# A nanobody interface on a Chitinophaga DUF4265 protein

The target was a DUF4265 domain-containing protein from Chitinophaga, and the sequence used may represent a single domain of it.

Target sequence: MWALIIDKEKGYYKIDNIPFYAPMIASDDIVYAEYDETEERLTYRRTIEVSGNSTIQVVIMDEAQDIEVLRAIFKDIGCESEGTGGRYFVVEIPAQLEYSTVRIKLEQLKDDGIIDYAEPYLSDNHQY

The binder was a nanobody, a single antibody domain whose framework carries the loops CDR1, CDR2 and CDR3.

Starting nanobody sequence: EVQLVESGGGLVQAGGSLRLSCVASGISVDTSFLAWYRQPPGNERDWVATIYRDPTSYADSVKGRFTVSRDNAKNTLYLQMNSLEPEDTATYYCWDTWNKIWGQGTLVTVSS

Backbone model:
């Protein structure tokens, strides 16, 4: 998880990547973090301010598909994404984008046997 | 009602191995979107591995050492942990991504 310093004295940081690993955190959230001596790194403690973005986990079911082609489909409709290894990638849905637009594409690819997906975190902006 | 119950945690020496189990009810592990997470003492839950049908994915910190698998007849998800390090000390949870259900967790302590 990557973060930008917002207020180092208060320990407030802005999440700078799509958090595949933290199912209750979205990109651009402001979080409280502090240095953890055991982990020897800056460690998340709690969310201070939510961005309104949402996170979708996508698994590629059709082994013939190129992950970069699939990621480009979501990029074209306004979503950033990150690969997490193998046949998995994570899609960020920005707060201002209507989830219905993204969900239609997800469902089309699923119906075609190309992907399956999960919605580990849908913000209030993206409830359906 | 979906329930996930982890077991198999305990104390193990560095370099050792341990297999965790997650017994599921209310879902079928062979068709569910499942994951393992871990929470080191005083820290957030960190992703470890995900499995959906055949495809798997692993956190960089555990690749080559941990393997996720399942036994459909026992409706059980496993995490085989090899070459354990003290940094692997955590409470391990299984997670149903579709239903958003956590198990109760099982503690793994790796001594140096």
């Amino acid at each position: 998880m990557w973060a930008l310093i917002i207020d180092k004295e208060k320990g407030y940081y802005k999440i700078d990547n799509i958090p595949f690993y933290a199912p209750m955190i979205a990109s651009d959230d402001i979080v409280y973090a502090e240095y953890d001596e055991t982990e020897e790194r800056l460690t998340y403690r709690r969310t201070i301010e939510v961005s309104g973005n949402s996170t979708i986990q996508v698994v590629i079911m059709d082994e013939a598909q190129d992950i970069e082609v699939l990621r480009a489909i979501f990029k074209d409709i306004g979503c950033e994404s990150e690969g997490t290894g193998g046949r998995y990638f994570v899609v960020e849905i920005p707060a201002q984008l209507e989830y219905s637009t993204v969900r239609i594409k997800l469902e089309q690819l699923k119906d075609d046997g190309i992907i399956d997906y999960a919605e580990p975190y849908l913000s209030d902006n993206h409830q359906y | 009602e979906v329930q996930l119950v982890e077991s198999g945690g305990g104390l193990v020496q560095a370099g050792g191995s341990l297999r965790l189990s997650c017994v599921a009810s209310g879902i079928s592990v062979d068709t569910s979107f499942l994951a393992w997470y871990r929470q080191p003492p005083g820290n957030e839950r960190d992703w470890v591995a995900t499995i959906y049908r055949d495809p798997t994915s692993y956190a960089d910190s555990v690749k080559g050492r941990f393997t996720v698998s399942r036994d459909n007849a026992k409706n059980t998800l496993y995490l085989q942990m090899n070459s354990l390090e003290p940094e692997d000390t955590a409470t391990y949870y299984c997670w149903d991504t579709w239903n958003k259900i956590w198990g109760q967790g099982t503690l793994v302590t790796v001594s140096s």

Residues are numbered sequentially along each chain, without an antibody numbering scheme. The site on the target combined strand residues, including Gln57, Val59, Tyr88 and Asp116 through Ala118, with loops carrying Phe20, Tyr21, Pro23, Met61, Thr84, Arg87, Glu119 and Pro120. In the starting design, CDR2 lay against the target's Val59, Met61 and Tyr88, CDR3 followed its Tyr117 to Pro120 stretch, and the framework covered the loop around its Tyr21.

Every structure and every effect on binding described here came from computation rather than experiment. Each trial was built on the best design so far and compared with it.

## CDR2 and the surface around target Tyr88

Trial 1 changed binder Ser57 to Gly in CDR2. The serine had hydrogen-bonded to the backbone of target Thr84 and rested against target Tyr88. By prediction, the substitution probably impaired binding severely. The nanobody could no longer be placed reliably on the target, and the starting design was kept. Glycine removes the side chain and frees the backbone, which this version of CDR2 may have been unable to afford.

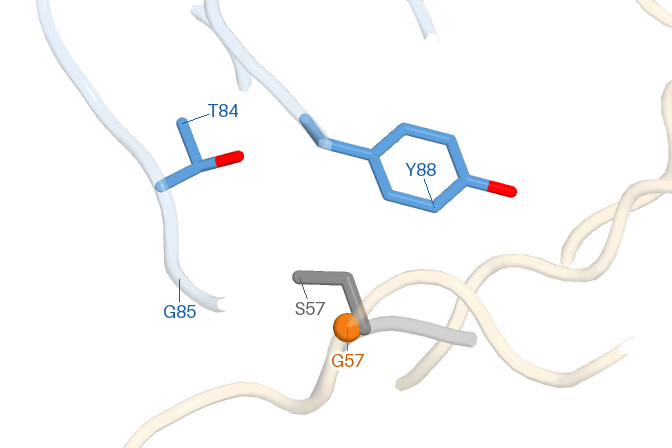
Binder Ser57 to Gly, laid onto the earlier pose near target Thr84, Gly85 and Tyr88, with the old side chain in gray, the new residue in orange and target residues in blue. Only one of the repeated predictions is pictured each time, with dashes for its possible hydrogen bonds; the text counts only contacts that most of the models share.

Trial 2 combined Thr50 to Ile, Ile51 to Leu and Pro55 to Asp in CDR2. Thr50 had leaned on target Tyr88, which Ile51 only grazed. Pro55 had fitted against target Val59, Arg87 and Tyr88, with its backbone hydrogen-bonded to that tyrosine. With these substitutions present, the binder's predicted hold loosened greatly. No dependable complex emerged. Burying a charged aspartate beside a valine was a plausible cost, although its effect was not isolated.

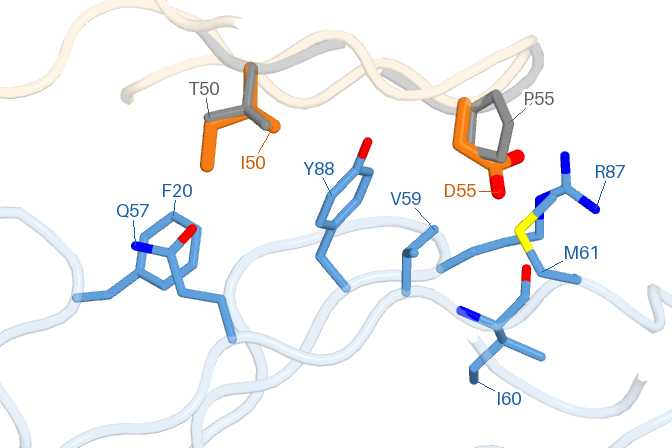
Binder Pro55 to Asp and Thr50 to Ile, overlaid on the earlier pose near target Val59, Arg87 and Tyr88.

Trial 3 changed Thr50 to Leu and Tyr52 to Arg in CDR2, and Thr97 to Val in CDR3. Thr50 had touched target Tyr88, and Thr97 target Ala118 and Pro120. Tyr52 had contacted target Val59, Met61 and Asp116, hydrogen-bonding to the aspartate and, through its backbone, to target Tyr88. For predicted binding, the combination was highly detrimental. Its placement was uncertain. Arginine might pair with an aspartate, but its flexible chain may have been a poor replacement for a ring on this partly nonpolar patch.

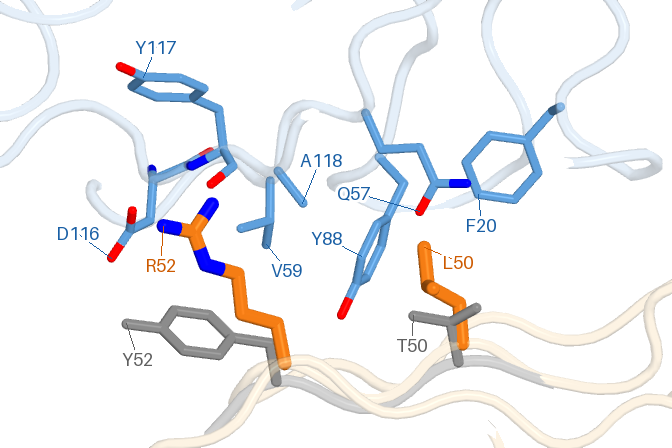
Binder Tyr52 to Arg and Thr50 to Leu, overlaid on the earlier pose near target Val59, Tyr88 and Asp116.

Trial 4 introduced Asp54 to Val in CDR2, with Thr97 to Tyr and Trp98 to Leu in CDR3. Asp54 had only brushed target Arg87, while Thr97 sat against target Ala118 and Pro120. Trp98 had covered that alanine and hydrogen-bonded to the backbone of target Tyr117. What these substitutions did, basically, was reduce computed binding sharply. There was no trustworthy pose to inspect, but tyrosine may have been too bulky for the threonine's place.

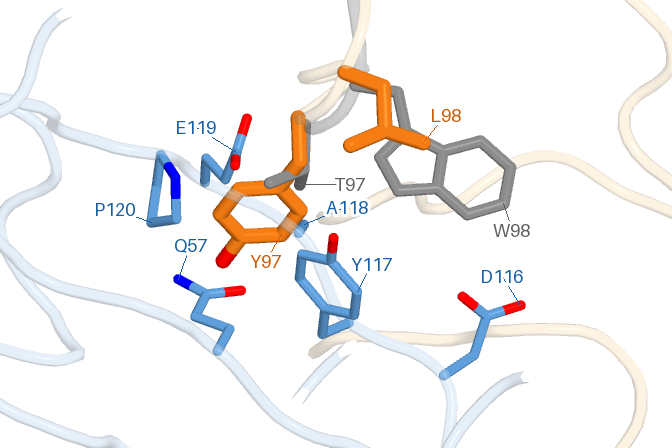
Binder Thr97 to Tyr and Trp98 to Leu, overlaid on the earlier pose near target Tyr117, Ala118 and Pro120.

Trial 5 changed only binder Pro55 to Lys, at the CDR2 position facing target Val59, Arg87 and Tyr88. The substitution was expected to weaken binding greatly. No convincing arrangement was found. Lysine would bring a positive charge toward target Arg87 while removing a compact nonpolar ring, and either change could have mattered.

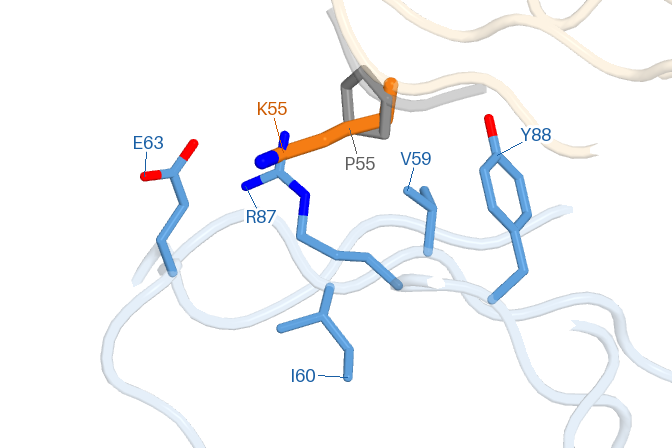
Binder Pro55 to Lys, overlaid on the earlier pose near target Val59, Arg87 and Tyr88.

Trial 6 combined Ile51 to Val, Arg53 to Asn and Ser57 to Gln in CDR2. Ile51 had skimmed target Tyr88, Arg53 had lain against target Met61, and Ser57 had engaged target Thr84 and Tyr88. The prediction classed this mutant as strongly affinity-reducing. Its position on the target was unresolved. Asparagine may have been too short to reach the methionine, or glutamine too long for the serine's space.

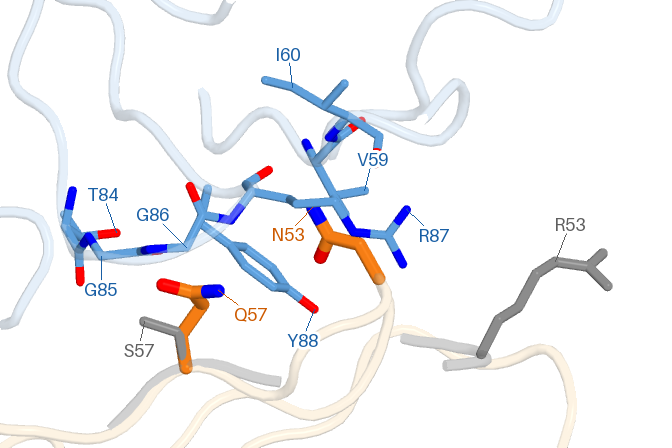
Binder Ser57 to Gln and Arg53 to Asn, overlaid on the earlier pose near target Val59, Thr84 and Tyr88.

Trial 7 changed binder Pro55 to Gln, Ser57 to Met and Thr97 to Leu. The proline and serine had both touched target Tyr88, and the threonine target Ala118 and Pro120. In the model, these substitutions probably impaired binding by a wide margin. No new contacts could be assigned with confidence. Every replacement was larger than the original, so crowding was one possible cause.

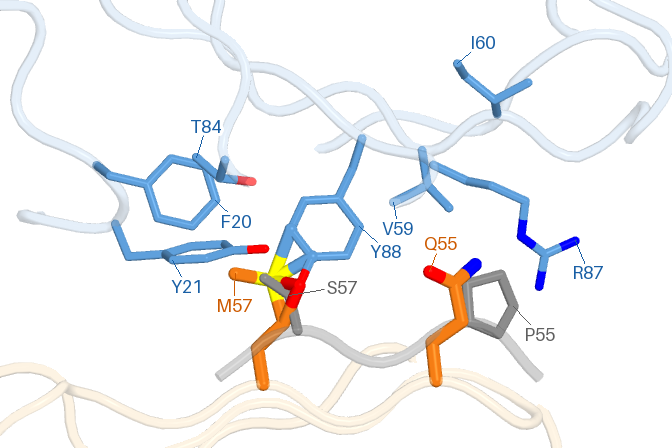
Binder Pro55 to Gln and Ser57 to Met, with target Phe20, Val59, Thr84 and Tyr88.

## CDR1 and CDR3 around target Ala118

Trial 8 changed binder Phe33 to Tyr, Pro55 to Tyr and Thr97 to Asn. Phe33, in CDR1, had bridged target Tyr88 and Ala118, with Pro55 also touching the former and Thr97 the latter. With this set present, the binder's modelled hold loosened greatly. The complex was poorly defined. An added hydroxyl or amide is costly to bury without a hydrogen-bond partner, which may have contributed.

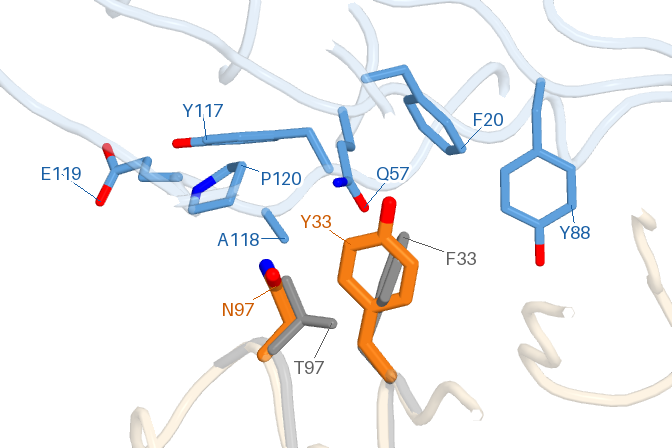
Binder Phe33 to Tyr and Thr97 to Asn, overlaid on the earlier pose near target Tyr88, Ala118 and Pro120.

Trial 9 changed Trp98 to Phe in CDR3, where the tryptophan had touched target Ala118 and hydrogen-bonded to the backbone of target Tyr117. For predicted binding, the substitution was roughly neutral, and the starting design remained the best design so far. Phe98 kept the alanine contact and lost the hydrogen bond, suggesting that aromatic packing was sufficient here.

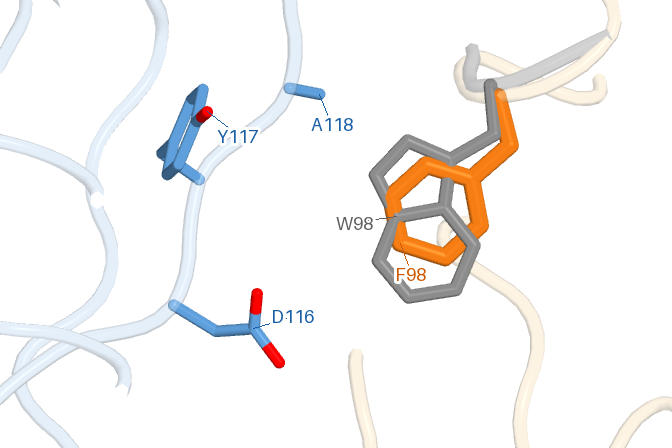
Binder Trp98 to Phe, with target Asp116, Tyr117 and Ala118.

## CDR2 against target Val59 and Met61

Trial 10 combined Tyr52 to His, Pro55 to Ile and Ser57 to Gly in CDR2. All three old residues had engaged target Tyr88. Tyr52 had also met target Val59, Met61 and Asp116, Pro55 target Val59 and Arg87, and Ser57 target Thr84. What these substitutions did, basically, was boost predicted binding, and all three were carried forward.

His52 retained contact with target Val59 and the hydrogen bond to target Asp116. Ile55 lay against target Val59, Met61 and Arg87, while Gly57 made no lasting contact. Binder Phe33 additionally reached target Gln57, Val59 and Tyr117. A smaller ring at 52 and a branched hydrophobic side chain at 55 may have let the loops settle differently. Ser57 to Gly had been very costly alone, so its effect evidently depended on its neighbors.

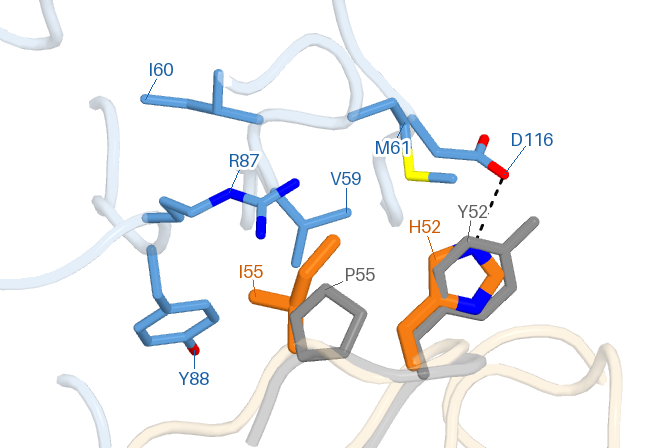
Binder Pro55 to Ile and Tyr52 to His, with target Val59, Met61, Arg87 and Asp116.

Trial 11 changed binder His52 to Tyr, Ile55 to Val and Thr97 to Glu. His52 had engaged target Val59 and Asp116, Ile55 target Val59, Met61 and Arg87, and Thr97 target Ala118 and Pro120. The set was expected to weaken binding greatly and was dropped.

Tyr52 kept the aspartate hydrogen bond and touched target Met61, which Val55 no longer reached. Glu97 traded the threonine's packing for a hydrogen bond to target Gln57. Binder Asp54 gained a salt bridge to target Arg87 but approached the like-charged target Glu63. Binder Phe33, Thr50 and Trp98 lost contact with target Gln57, Tyr88 and Asp116, respectively. The new polar interactions apparently failed to repay the lost packing.

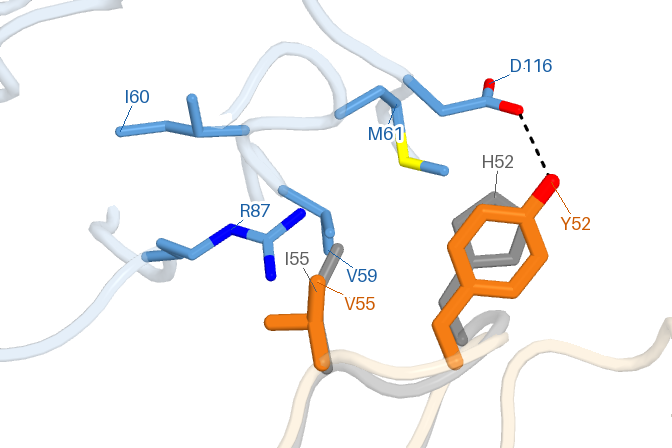
Binder His52 to Tyr and Ile55 to Val, with target Val59, Met61, Arg87 and Asp116.

Trial 12 changed only binder Ile55 to Pro, replacing the side chain that spanned target Val59, Met61 and Arg87. The mutant's computed classification was strongly affinity-reducing. No reliable pose remained, and isoleucine was retained. Proline had been compatible with the starting loop, but here, as in trial 1, it fared badly alongside binder Gly57. The loop may have needed isoleucine's longer reach once the serine was gone.

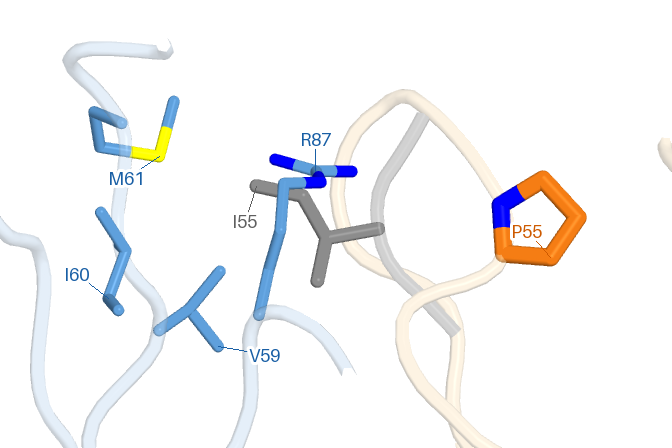
Binder Ile55 to Pro, with target Val59, Ile60, Met61 and Arg87.

## The CDR1 rim and the central contacts

Trial 13 changed Ser32 to Gly in CDR1, where the serine had made no persistent contact with the target. By prediction, the substitution probably improved binding greatly, and this variant became the best design so far. Gly32 made no persistent contact either, and binder Tyr37 lost its contact with target Tyr21, so the contacts did not explain the gain. Extra backbone freedom beside binder Phe33 was one possibility.

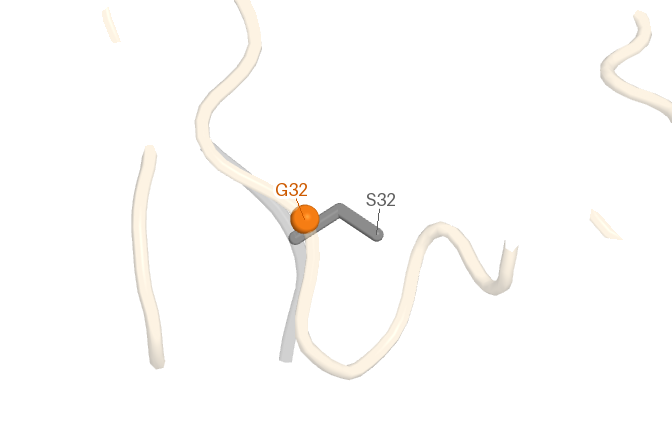
Binder Ser32 to Gly, with no target residue near enough to be drawn.

Trial 14 changed binder Thr50 to Lys, Ile55 to Gln and Lys100 to Val. Thr50 had rested on target Tyr88. Ile55, besides its earlier partners, now touched that tyrosine and hydrogen-bonded to it through the backbone. Lys100, in CDR3, had lain along target Pro120 and hydrogen-bonded to the backbone of target Glu119. With these substitutions present, the binder's predicted hold loosened drastically. No credible complex formed in the model. Lysine and glutamine may have been too polar for the central patch, and valine's side chain could not supply the hydrogen bond.

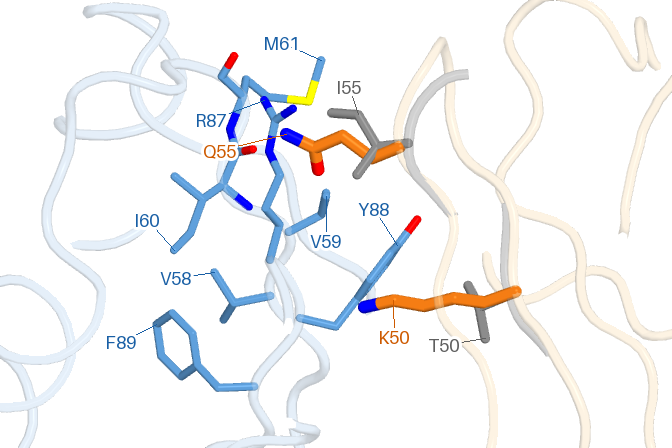
Binder Ile55 to Gln and Thr50 to Lys, overlaid on the earlier pose near target Val59, Met61, Arg87 and Tyr88.

Trial 15 changed binder His52 to Tyr, Ile55 to Tyr and Thr97 to Tyr. The first two had shared target Val59, Met61 and Tyr88, and the threonine had met target Ala118 and Pro120. For modelled binding, the combination was highly detrimental. The nanobody took a different pose, with Tyr52 against target Ala72, Ile73 and Asp76, Tyr55 against target Glu68, Val69 and Ala72, and Tyr97 beside target Gln65 and Ile114. The shift suggested that the original site could not accommodate all these large rings together.

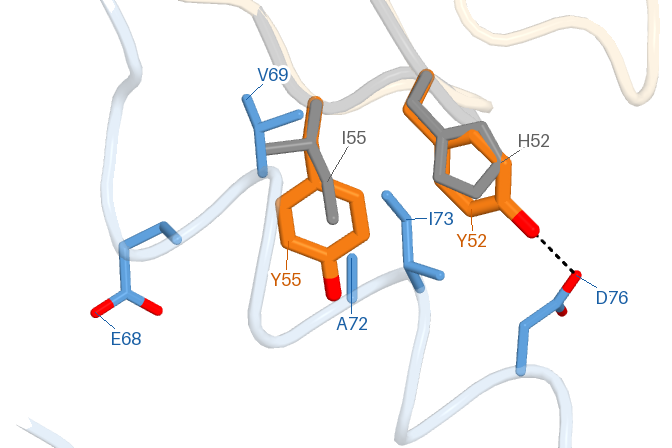
Binder His52 to Tyr and Ile55 to Tyr, with the old binder laid onto the new pose near target Glu68, Ala72 and Asp76.

Trial 16 changed Ile51 to Val in CDR2, where the isoleucine had made only glancing contact with target Tyr88. What the substitution did, basically, was reduce predicted binding, so isoleucine stayed. Val51 had no stable target contact. So marginal a loss hardly explained the result, and the larger side chain may instead have supported the loop's shape.

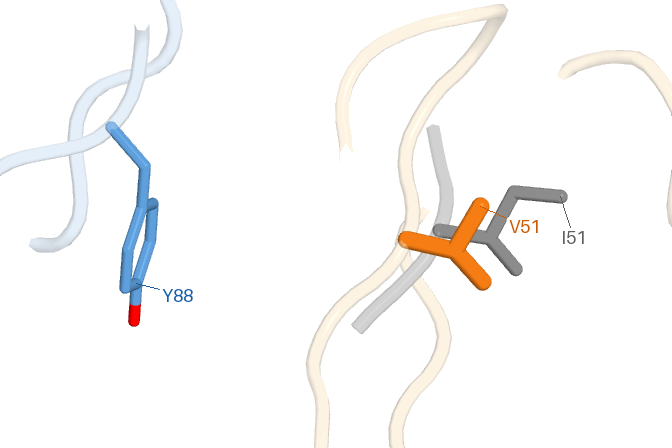
Binder Ile51 to Val, with target Tyr88.

Trial 17 combined binder Phe33 to Leu, Ile55 to Pro and Thr97 to Tyr. Phe33 had contacted target Gln57, Val59, Tyr88, Tyr117 and Ala118. Ile55 had covered the patch around target Met61, and Thr97 target Ala118 and Pro120. The combination was expected to weaken binding severely. Its docking was uncertain. Proline at 55 had already been damaging in trial 12, so the separate costs of the other substitutions could not be judged.

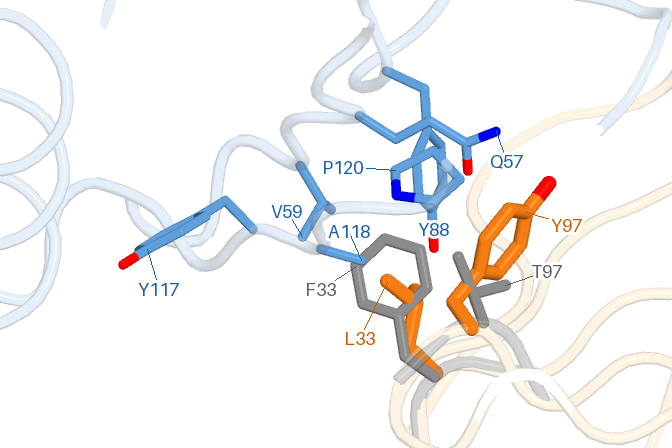
Binder Phe33 to Leu and Thr97 to Tyr, overlaid on the earlier pose near target Gln57, Tyr88, Ala118 and Pro120.

## The CDR2 turn and the CDR3 edge

Trial 18 changed binder Arg53 to Met, Asp54 to Gly and Trp98 to Phe. Arg53 had touched target Met61, and Asp54 had lacked a regular partner. Trp98 had met target Asp116 and Ala118 and hydrogen-bonded to the backbone of target Tyr117. The prediction classed this mutant as affinity-enhancing, and it became the best design so far.

Met53 stayed against target Met61, and Phe98 against target Ala118. In the framework, Tyr37 regained target Tyr21 and hydrogen-bonded to the backbone of target Phe20, while binder Lys63 lost a hydrogen bond to the backbone of target Thr84. Because Trp98 to Phe had been neutral earlier, an uncharged, more flexible CDR2 turn was a plausible contributor, though no substitution was isolated in this background.

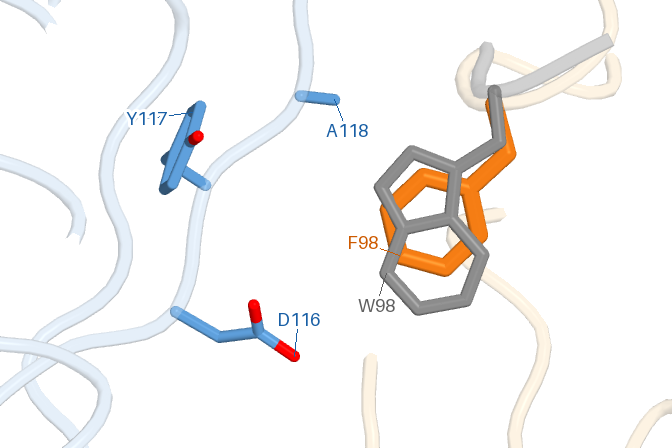
Binder Trp98 to Phe, beside target Asp116, Tyr117 and Ala118.

Trial 19 changed binder Thr50 to Asp, Phe98 to Leu and Lys100 to Glu. Thr50 had touched target Tyr88, Phe98 target Ala118, and Lys100 target Glu119 and Pro120. By prediction, these substitutions probably impaired binding severely, and they were discarded. The nanobody had no well-defined placement. Glutamate cannot donate lysine's hydrogen bond and might be repelled by target Glu119, while aspartate would put a charge against the target's tyrosine ring.

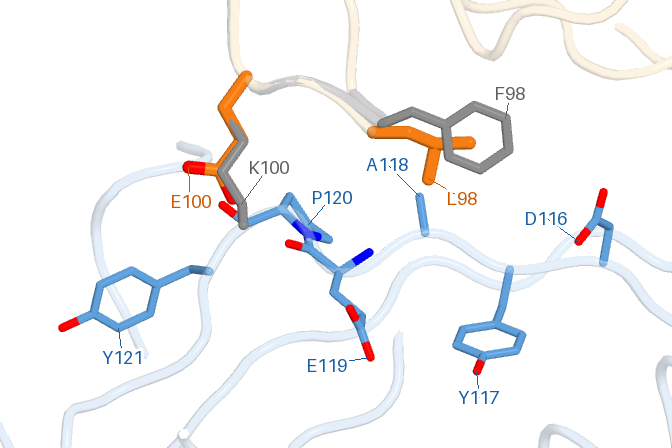
Binder Lys100 to Glu and Phe98 to Leu, overlaid on the earlier pose near target Ala118, Glu119 and Pro120.

## The whole interface

The best design overall came from trial 18 and was predicted to bind far better than the start, with a confidently modelled interface. It carried Ser32 to Gly, Tyr52 to His, Arg53 to Met, Asp54 to Gly, Pro55 to Ile, Ser57 to Gly and Trp98 to Phe.

Final nanobody sequence: EVQLVESGGGLVQAGGSLRLSCVASGISVDTGFLAWYRQPPGNERDWVATIHMGITGYADSVKGRFTVSRDNAKNTLYLQMNSLEPEDTATYYCWDTFNKIWGQGTLVTVSS

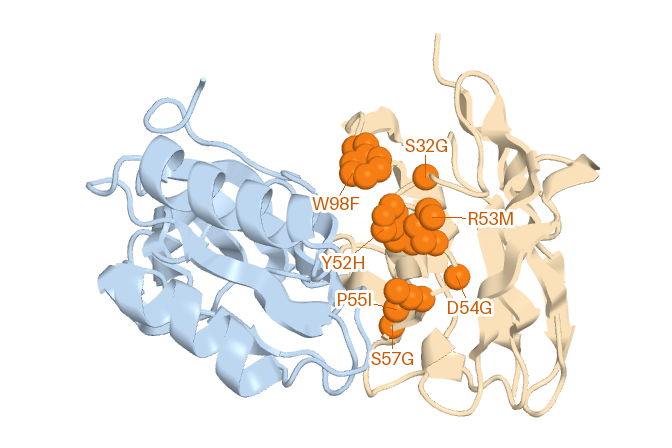
The final complex, with the target in pale blue, the binder in pale orange and side chains that differ from the start as orange spheres.

The predictions favored a closely fitting, largely nonpolar CDR2 over target Val59, Met61 and Tyr88. On the binder, Ile55 had the clearest support among the contact residues, accompanied by a small Thr50, an uncharged Met53 and a His52 hydrogen-bonded to target Asp116. Single substitutions also favored binder Gly32 and Ile51, despite their having little or no target contact.

Around target Ala118 and Pro120, the favored binder had aromatic rings at 33 and 98, a compact threonine at 97, and a lysine at 100 reaching the backbone of target Glu119. Binder Tyr37, Trp47, Trp95 and Trp102 covered the target's Phe20 to Pro23 loop, although none was varied.

The predictions disfavored lysine at binder position 55, and proline there when position 57 was glycine. Judging only from combined substitutions, they also argued against larger or charged residues at binder positions 50 and 97, leucine at 98, and replacing Lys100.